The target was RecQ-mediated genome instability protein 2-like, from Branchiostoma.

Target sequence: MGEKWKVPARKLFISQLAGGTQLAPGTSNSVGAAGTTLWHVQLNPISTKAWDVNLVWVQGTVVDCDVAGDWLTMDDGQGMAKVEQINSIPKARKNFDKGMYVMVVGYVLQCGTRPVLKAVKVQDLTNHVNHKVMWSLEVTDLQKY

Starting minibinder sequence: SLEEELKEEAKKKKDPKLIKVSENQFVLVYRDKDNRIKYYLYIIDEDDDFVVHSEISKLIYEFLLSQ

A model of the two together, with the target as the first chain:
Amino acid sequence: MGEKWKVPARKLFISQLAGGTQLAPGTSNSVGAAGTTLWHVQLNPISTKAWDVNLVWVQGTVVDCDVAGDWLTMDDGQGMAKVEQINSIPKARKNFDKGMYVMVVGYVLQCGTRPVLKAVKVQDLTNHVNHKVMWSLEVTDLQKY
Amino acid sequence: SLEEELKEEAKKKKDPKLIKVSENQFVLVYRDKDNRIKYYLYIIDEDDDFVVHSEISKLIYEFLLSQ
């Protein structure tokens, strides 16, 4: 738990989780309940660059949300993800509305065309227009190598 | 506080410069072991004792500073 300064989240487009595969049975991935599963994610279909991820950072617009505030669906313009277990975050915001722009940090629970994330942090960026505008460039630049 | 912890973490880097870019966001500029300049964005949440951080490009760093 004292590793908050050492483990960065991996910035991705949601569509990049579509082809992610869980690391094979028999790999050593027995750790605590949150963030225990590693997913092999190929970042670019032309190159062989891939990451093994469990904690990811995505940003997008809320397109559907739970009345109780426990889940939302977000769209980053390239894909849609479901974000779950928001009520497990201490002091989590409980009221999300369609059209809000959010940052989500979470553990990947499921890859696929509609991946599922376990929320660690959800932040409303609706009034931070520059973060929205720059997201695509930021993800692309960090994945260059 | 998390801001004070971040200042202490920054001191561990070579030639650190910690820049506040918004209420909850900081950029750390420092040199790595190969003397290359690195830029990191930190988002801190004092209420939840959470830190999210990621490397950013020089281009994004310049954009954040131009605001």
């Amino acid at each position: 738990m004292g590793e908050k300064w050492k483990v960065p989240a991996r910035k991705l487009f949601i569509s990049q989780l579509a082809g992610g595969t869980q690391l094979a049975p028999g790999t050593s991935n027995s750790v605590g309940a949150a963030g225990t599963t590693l997913w092999h994610v190929q970042l670019n279909p032309i190159s062989t660059k891939a990451w093994d991820v469990n904690l990811v950072w995505v940003q997008g617009t809320v397109v559907d949300c739970d009345v109780a505030g426990d889940w939302l669906t977000m769209d980053d313009g390239q894909g849609m993800a479901k974000v779950e277990q928001i009520n497990s975050i201490p002091k989590a915001r409980k009221n999300f509305d369609k059209g809000m722009y959010v940052m989500v940090v979470g553990y990947v629970l499921q890859c696929g065309t509609r991946p599922v994330l376990k929320a660690v942090k959800v932040q409303d960026l609706t009034n931070h227009v520059n973060h929205k505008v720059m997201w695509s460039l930021e993800v692309t630049d960090l994945q260059k190598y | 506080s998390l801001e004070e912890e971040l200042k202490e973490e920054a001191k561990k880097k070579k030639d650190p410069k910690l820049i506040k870019v918004s209420e909850n966001q900081f950029v750390l500029v420092y040199r790595d072991k190969d003397n290359r300049i690195k830029y990191y964005l930190y988002i801190i949440d004092e209420d939840d004792d959470f830190v999210v951080h990621s490397e950013i490009s020089k281009l994004i760093y310049e954009f954040l500073l131009s605001q």

All structures and changes in binding described here came from a computational model's assessment of predicted interfaces, and none was measured.

## Variant 1: F63->M

F63 lay in the binder's second helix. Its contacts were unknown, because the starting design could not be placed reliably on the target.

The predicted effect of F63->M was positive, and this variant became the baseline. M63 rested against N130 and H131 on a target helix. A flexible, unbranched side chain probably fitted this surface more easily than a rigid ring.

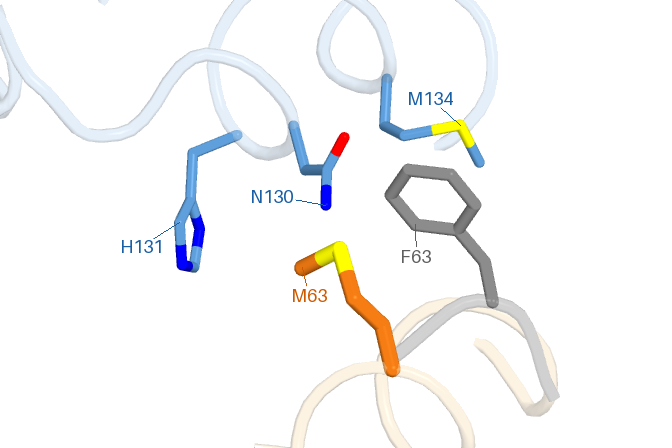
F63->M beside target N130, H131 and M134, with the old side chain in gray, the new one in orange and target residues in blue. Throughout, dashed lines are the polar contacts of just the one model drawn; the description keeps to bonds found in a majority of the models.

## Variant 2: E55->R

E55, in the binder's fourth strand, hydrogen-bonded through its backbone to target K11 and lay against target L142.

E55->R gave a poorer predicted binder and was dropped. Arginine reached target L142 and Y145, but the bond to K11 disappeared and the binder shifted, losing its D47 salt bridge to target K91. A positive charge near K11 may have been unfavorable.

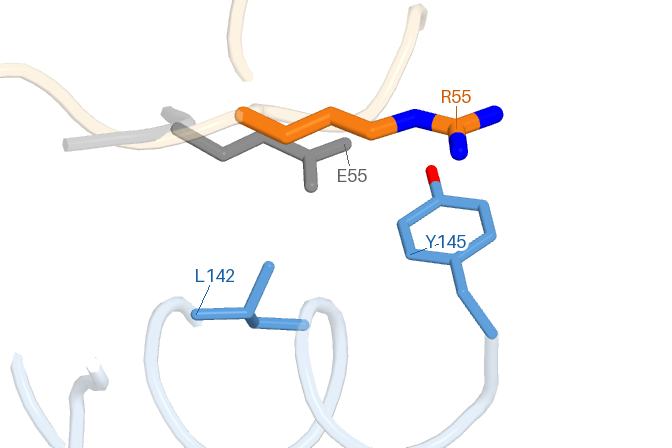
E55->R with target L142 and Y145.

## Variant 3: I60->K

In the binder's second helix, I60 sat against target M134 and E138.

With I60->K the predicted effect was negative, so isoleucine stayed. Lysine formed a salt bridge with E138 but no longer touched M134. The new charge pair apparently could not make up for losing a nonpolar contact.

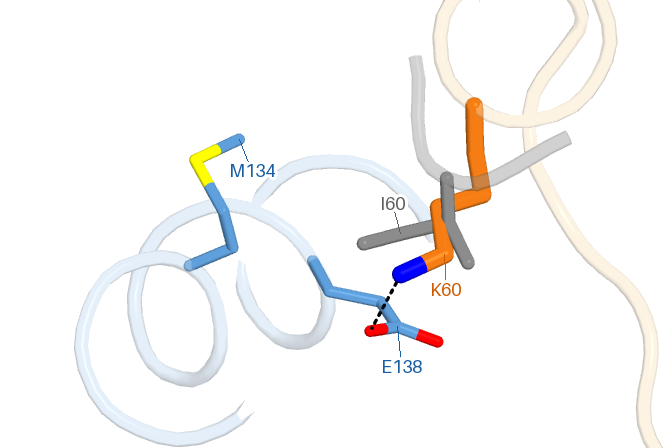
I60->K with target M134 and E138.

## Variant 4: D48->A

The binder's loop residue D48 leaned on P90 in a target loop.

D48->A made a better predicted binder and joined the baseline. Alanine kept the same contact. Proline offers no charge or hydrogen-bond donor to a carboxylate, so a small nonpolar group was plausibly the more suitable neighbor.

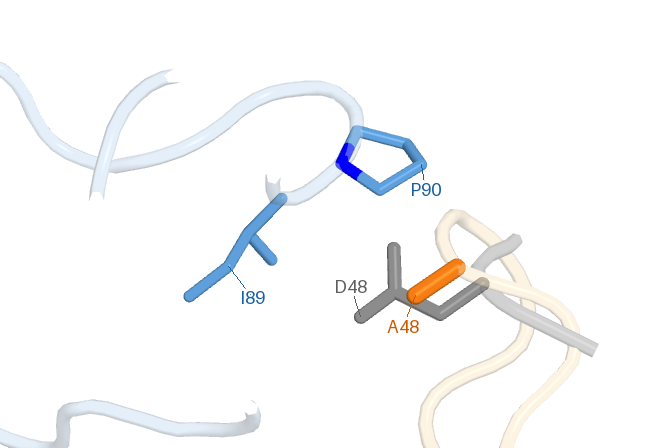
D48->A with target I89 and P90.

## Variant 5: S57->H + I60->N

S57, in the loop before the binder's second helix, only grazed target E138, D141 and L142. I60 touched target M134 and E138.

The predicted effect was roughly neutral, and neither substitution was kept. H57 lay against E138 and D141 and made a backbone hydrogen bond to E138. N60 also bonded to E138 but gave up M134. A gain at one position may have offset a loss at the other, though this pair could not establish that.

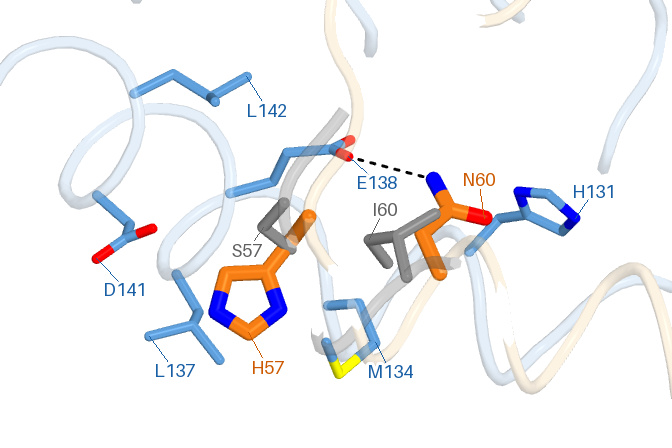
S57->H + I60->N with target residues including M134, E138, D141 and L142.

## Variant 6: L59->E

L59, in the binder's second helix, made only light contact with target M134.

The predicted effect of L59->E was strongly negative, and it was discarded. The model could no longer settle on a bound arrangement. A likely cause was the placement of a negative charge beside nonpolar M134, on a target helix that already carried acidic E138 and D141.

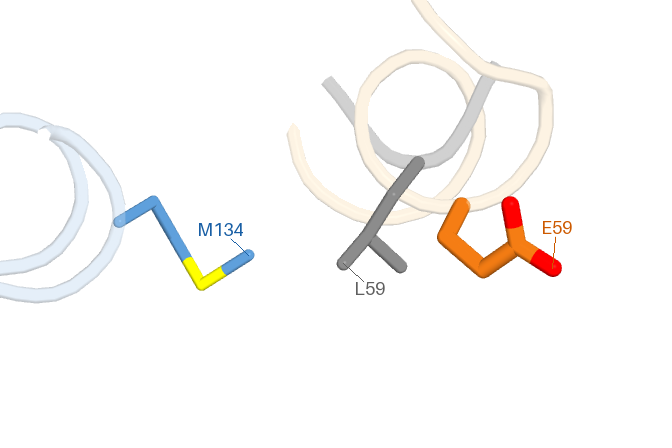
L59->E with target M134.

## Variant 7: L59->Y

Here the same leucine, with its glancing contact to target M134, was replaced by an aromatic residue.

L59->Y was a poorer predicted binder, leaving the baseline unchanged. Tyrosine lay against target M134 and L137 and hydrogen-bonded to the backbone of L137 and E138. Elsewhere, binder D45 lost its salt bridge to target K121. The ring may have required an unfavorable adjustment of the interface, and its extra contacts were no guarantee of improvement.

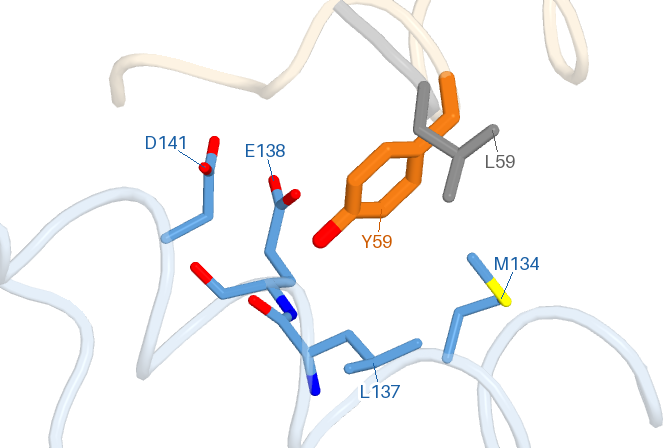
L59->Y with target M134, L137, E138 and D141.

## Variant 8: M63->L

In the current baseline, binder M63 rested on target N130.

Changing it to leucine had a negative predicted effect, so methionine remained. L63 still touched N130, while contacts along the binder's fourth strand rearranged, with V52 leaving target K121. The local contacts did not explain the result, but methionine's advantage over both phenylalanine and leucine suggested a preference for a slender, flexible chain.

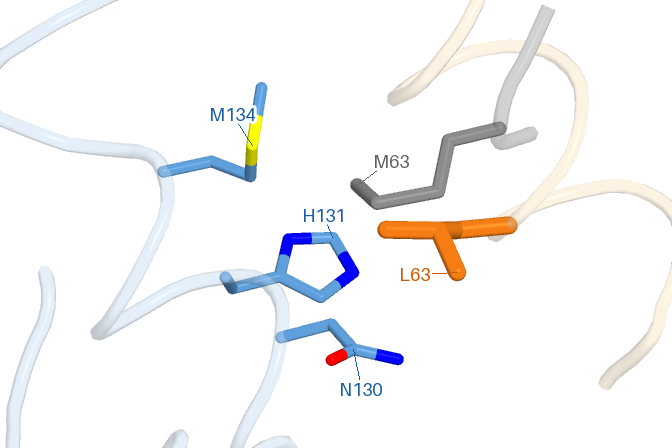
M63->L with target N130, H131 and M134.

## Variant 9: D47->W + F50->E + S57->K

The binder's loop residue D47 formed a salt bridge with target K91. F50, in the fourth strand, touched target K4 and V120, and S57 brushed target E138, D141 and L142.

Together these substitutions gave a much poorer predicted binder, and the set was rejected. No dependable complex emerged. Removing a salt bridge and putting a charge beside V120 were both plausible costs, but this variant could not single out any substitution.

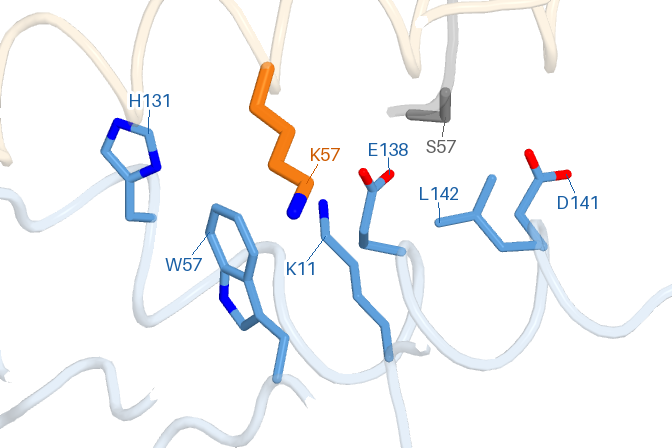
S57->K, with the variant laid onto the earlier design's pose, near target residues including E138, D141 and L142.

## Variant 10: Q25->K

Q25, in the binder's second strand, just reached Q123 on a target strand.

The predicted effect of Q25->K was negative, and glutamine was retained. Lysine did gain a hydrogen bond to Q123, so the contacts left the decline unexplained. An exposed bond of this kind often adds little, because water can satisfy both partners.

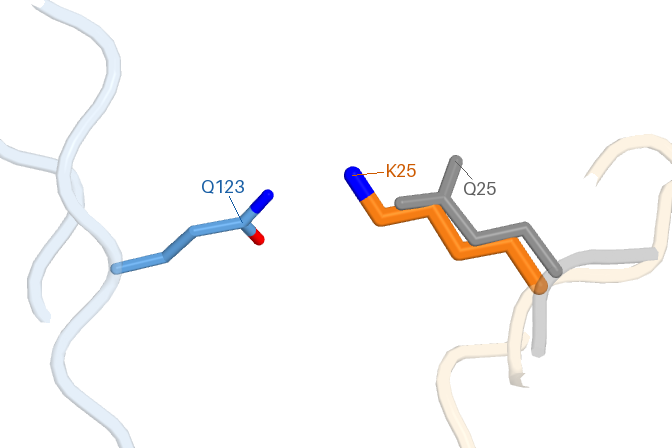
Q25->K with target Q123.

## Variant 11: K33->P + H53->L + S54->F

K33 sat in a binder loop with no consistent target contact. In the fourth strand, H53 touched target W5 and P8 and paired backbone to backbone with target A9. S54 hydrogen-bonded to the A9 backbone and lay against A9 and target W57.

This combination had a large negative predicted effect and was not carried forward. The binder's position became uncertain. Phenylalanine may have crowded the close approach to A9, although the loss of histidine or the new proline could also have been responsible.

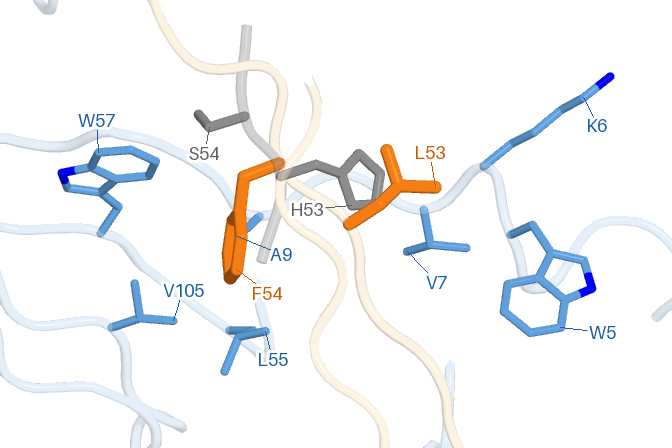
H53->L + S54->F with target residues including W5, A9 and W57.

## Variant 12: L2->Y

L2, at the start of the binder's first helix, lightly touched target K4 and W5.

L2->Y was a far poorer predicted binder and was set aside. The model found no convincing way to dock it. Such faint original contacts hardly accounted for so large a change, though a bulky ring might have disturbed the fit around W5.

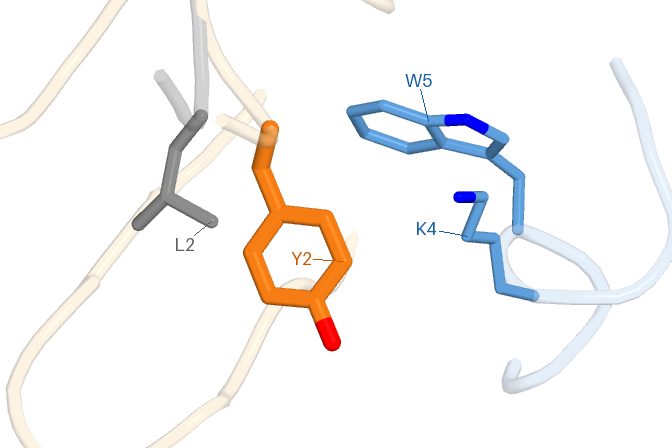
L2->Y with target K4 and W5.

## Variant 13: S57->K

This time the binder's S57, at the fringe of target E138, D141 and L142, was changed to lysine alone.

The predicted effect was positive, and K57 entered the baseline. Lysine lay against D141 and formed a salt bridge with it, although several contacts elsewhere were exchanged. Its length and charge probably suited this acidic stretch. The result also suggested that the trouble in variant 9 had come from the other substitutions or from their combination with K57.

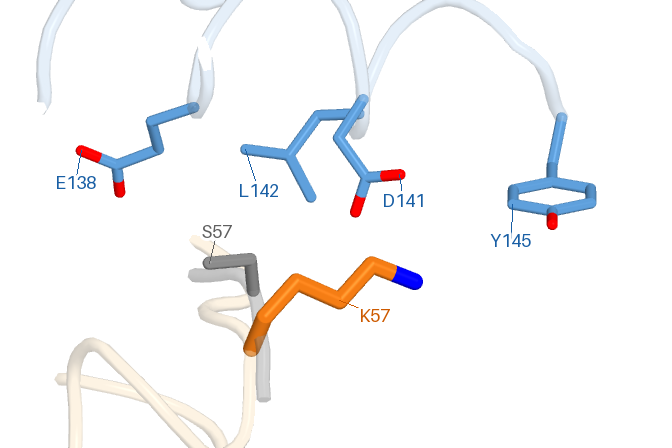
S57->K with target E138, D141, L142 and Y145.

## Variant 14: E5->N

E5, in the binder's first helix, both lay against target W5 and hydrogen-bonded to it.

E5->N had a strongly negative predicted effect, so glutamate stayed. No reliable binding mode remained. Asparagine is shorter, uncharged and less favorable in a helix, and any of these differences could have undermined the contact with W5.

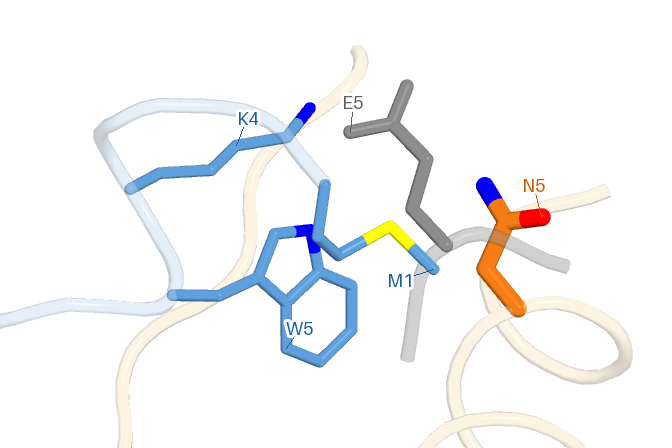
E5->N with target M1, K4 and W5.

## Variant 15: F50->Q + Y61->F

Binder F50 now rested on target L55 and V120. Y61, in the binder's second helix, had no persistent contact with the target.

The pair produced a better predicted binder, and both substitutions were adopted. Q50 kept the V120 contact and added a hydrogen bond to its backbone, while F61 stayed out of contact. Binder E5 gained a salt bridge to target K4, and D47 lost its bridge to target K91. Glutamine's amide, which can donate a hydrogen bond, offered a plausible explanation, but an indirect contribution from F61 could not be excluded.

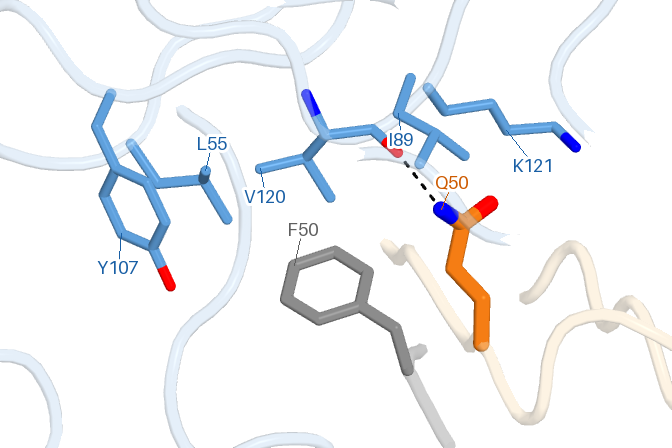
F50->Q with target residues including L55, V120 and K121.

## Variant 16: I60->N

The binder's I60, still against target M134 and E138, was now changed to asparagine with no accompanying substitution.

The result was a much poorer predicted binder, and the baseline stood. The binder adopted a different orientation, with N60 touching and hydrogen-bonding to target H131. As with lysine, the polar replacement lost M134, suggesting that a nonpolar side chain helped hold this helix in place. Asparagine had been tolerated alongside H57 in variant 5, so its cost evidently depended on the surrounding sequence.

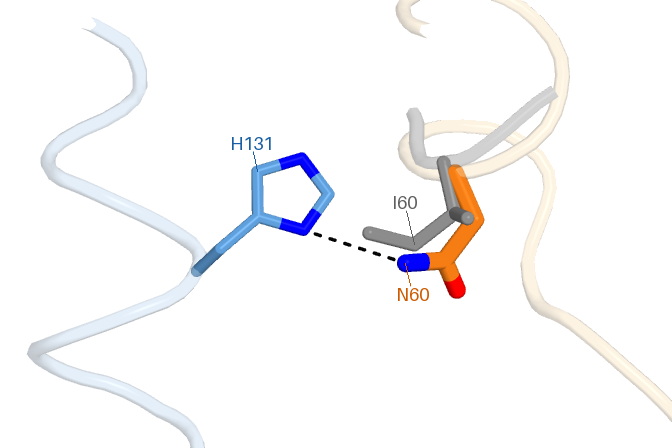
I60->N with target H131, showing the old binder laid onto the new pose.

## Variant 17: I43->F

From the binder's third strand, I43 contacted W57 and K121 on the target's strands.

The predicted effect of I43->F was large and negative, and isoleucine was kept. Phenylalanine held both contacts and also reached target M103. However, binder Q50 lost its bond to target V120, V52 left target K121, and S54 left target K11. The larger ring probably wedged the neighboring binder strand away from the surface.

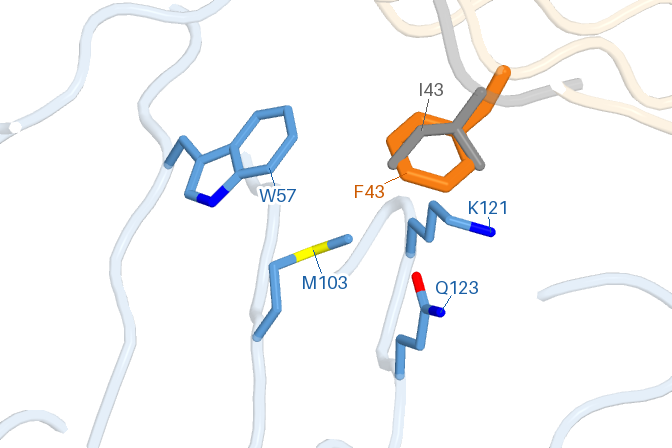
I43->F with target W57, M103, K121 and Q123.

## Variant 18: I56->V

The binder's loop residue I56 skimmed target K11, E138 and L142.

I56->V yielded a better predicted binder and became the baseline. Valine made the same faint contacts, so these gave no explanation. A slightly smaller side chain may have let the loop sit more comfortably.

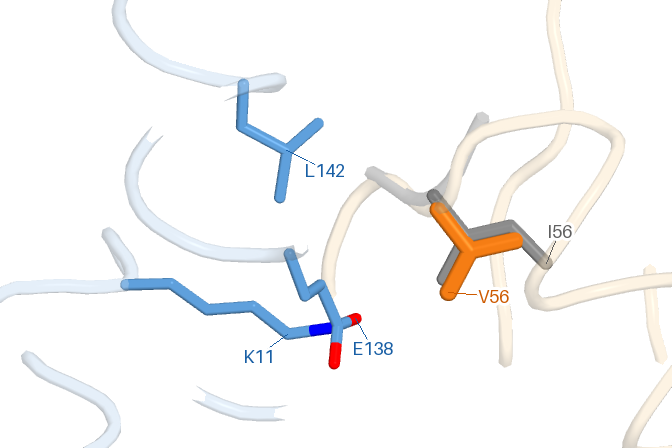
I56->V with target K11, E138 and L142.

## Variant 19: S54->A + K57->T + I60->M

Binder S54 hydrogen-bonded to the backbone of target A9 and touched target W57. K57 by now contacted only target L142, without its earlier salt bridge, and I60 lay against target M134 and E138.

The combined predicted effect was positive, and all three substitutions were kept. A54 gave up the hydrogen bond but nestled against A9 and W57. T57 touched E138 and L142 and bonded to E138 through both backbone and side chain. M60 preserved the M134 and E138 contacts. Nonpolar packing and closer bonding to E138 may both have helped, but their contributions were not separated.

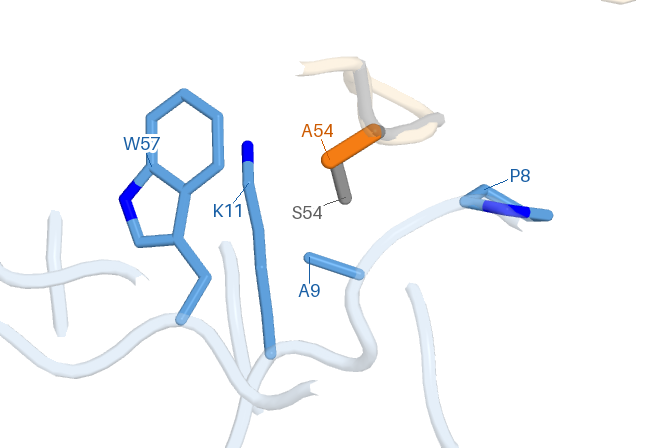
S54->A with target P8, A9, K11 and W57.

## What the target wants from a binder

Variant 19 was the best design overall, a far better predicted binder than the start, with a confidently modelled interface. It differed from the start by D48->A + F50->Q + S54->A + I56->V + S57->T + I60->M + Y61->F + F63->M.

Final sequence: SLEEELKEEAKKKKDPKLIKVSENQFVLVYRDKDNRIKYYLYIIDEDADQVVHAEVTKLMFEMLLSQ

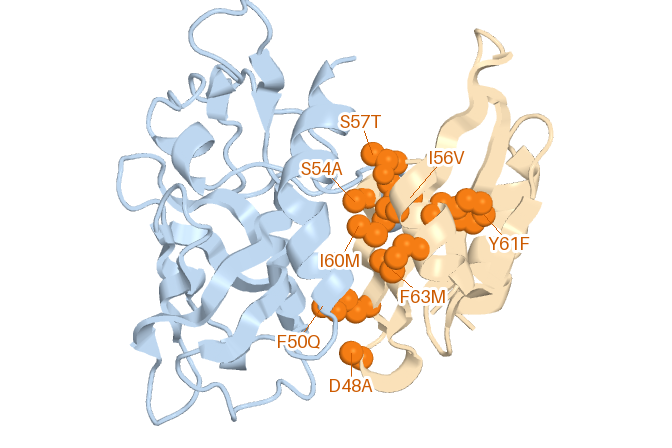
The whole final complex, with the target in pale blue, the binder in pale orange and the side chains that differ from the start as orange spheres.

Around target K4 and W5, the predictions favored keeping the binder's L2 and E5, with glutamate supplying a salt bridge and a hydrogen bond. The binder's fourth strand ran alongside, with H53 paired to the backbone of target A9 and E55 bonded to target K11. Near target W57, V120 and K121, the preferred designs had isoleucine at binder position 43, glutamine at 50 and a small residue at 54. Alanine at 48 suited target P90, and valine was preferred to isoleucine at 56.

Along the target helix from N130 to L142, the predictions favored nonpolar, nonaromatic side chains: leucine at binder position 59, isoleucine or methionine at 60, and methionine at 63. Position 57 was best filled by a polar residue able to engage target E138 or D141. Support for Q50, A54, T57, M60 and F61 came only from combined substitutions.

The predictions argued against aromatic rings at binder positions 2, 43, 59 and 63, against glutamate at 59 or polar residues at 60 beside target M134, and against positive charges at 25 and 55. They also discouraged gaining a local contact at the expense of the wider interface.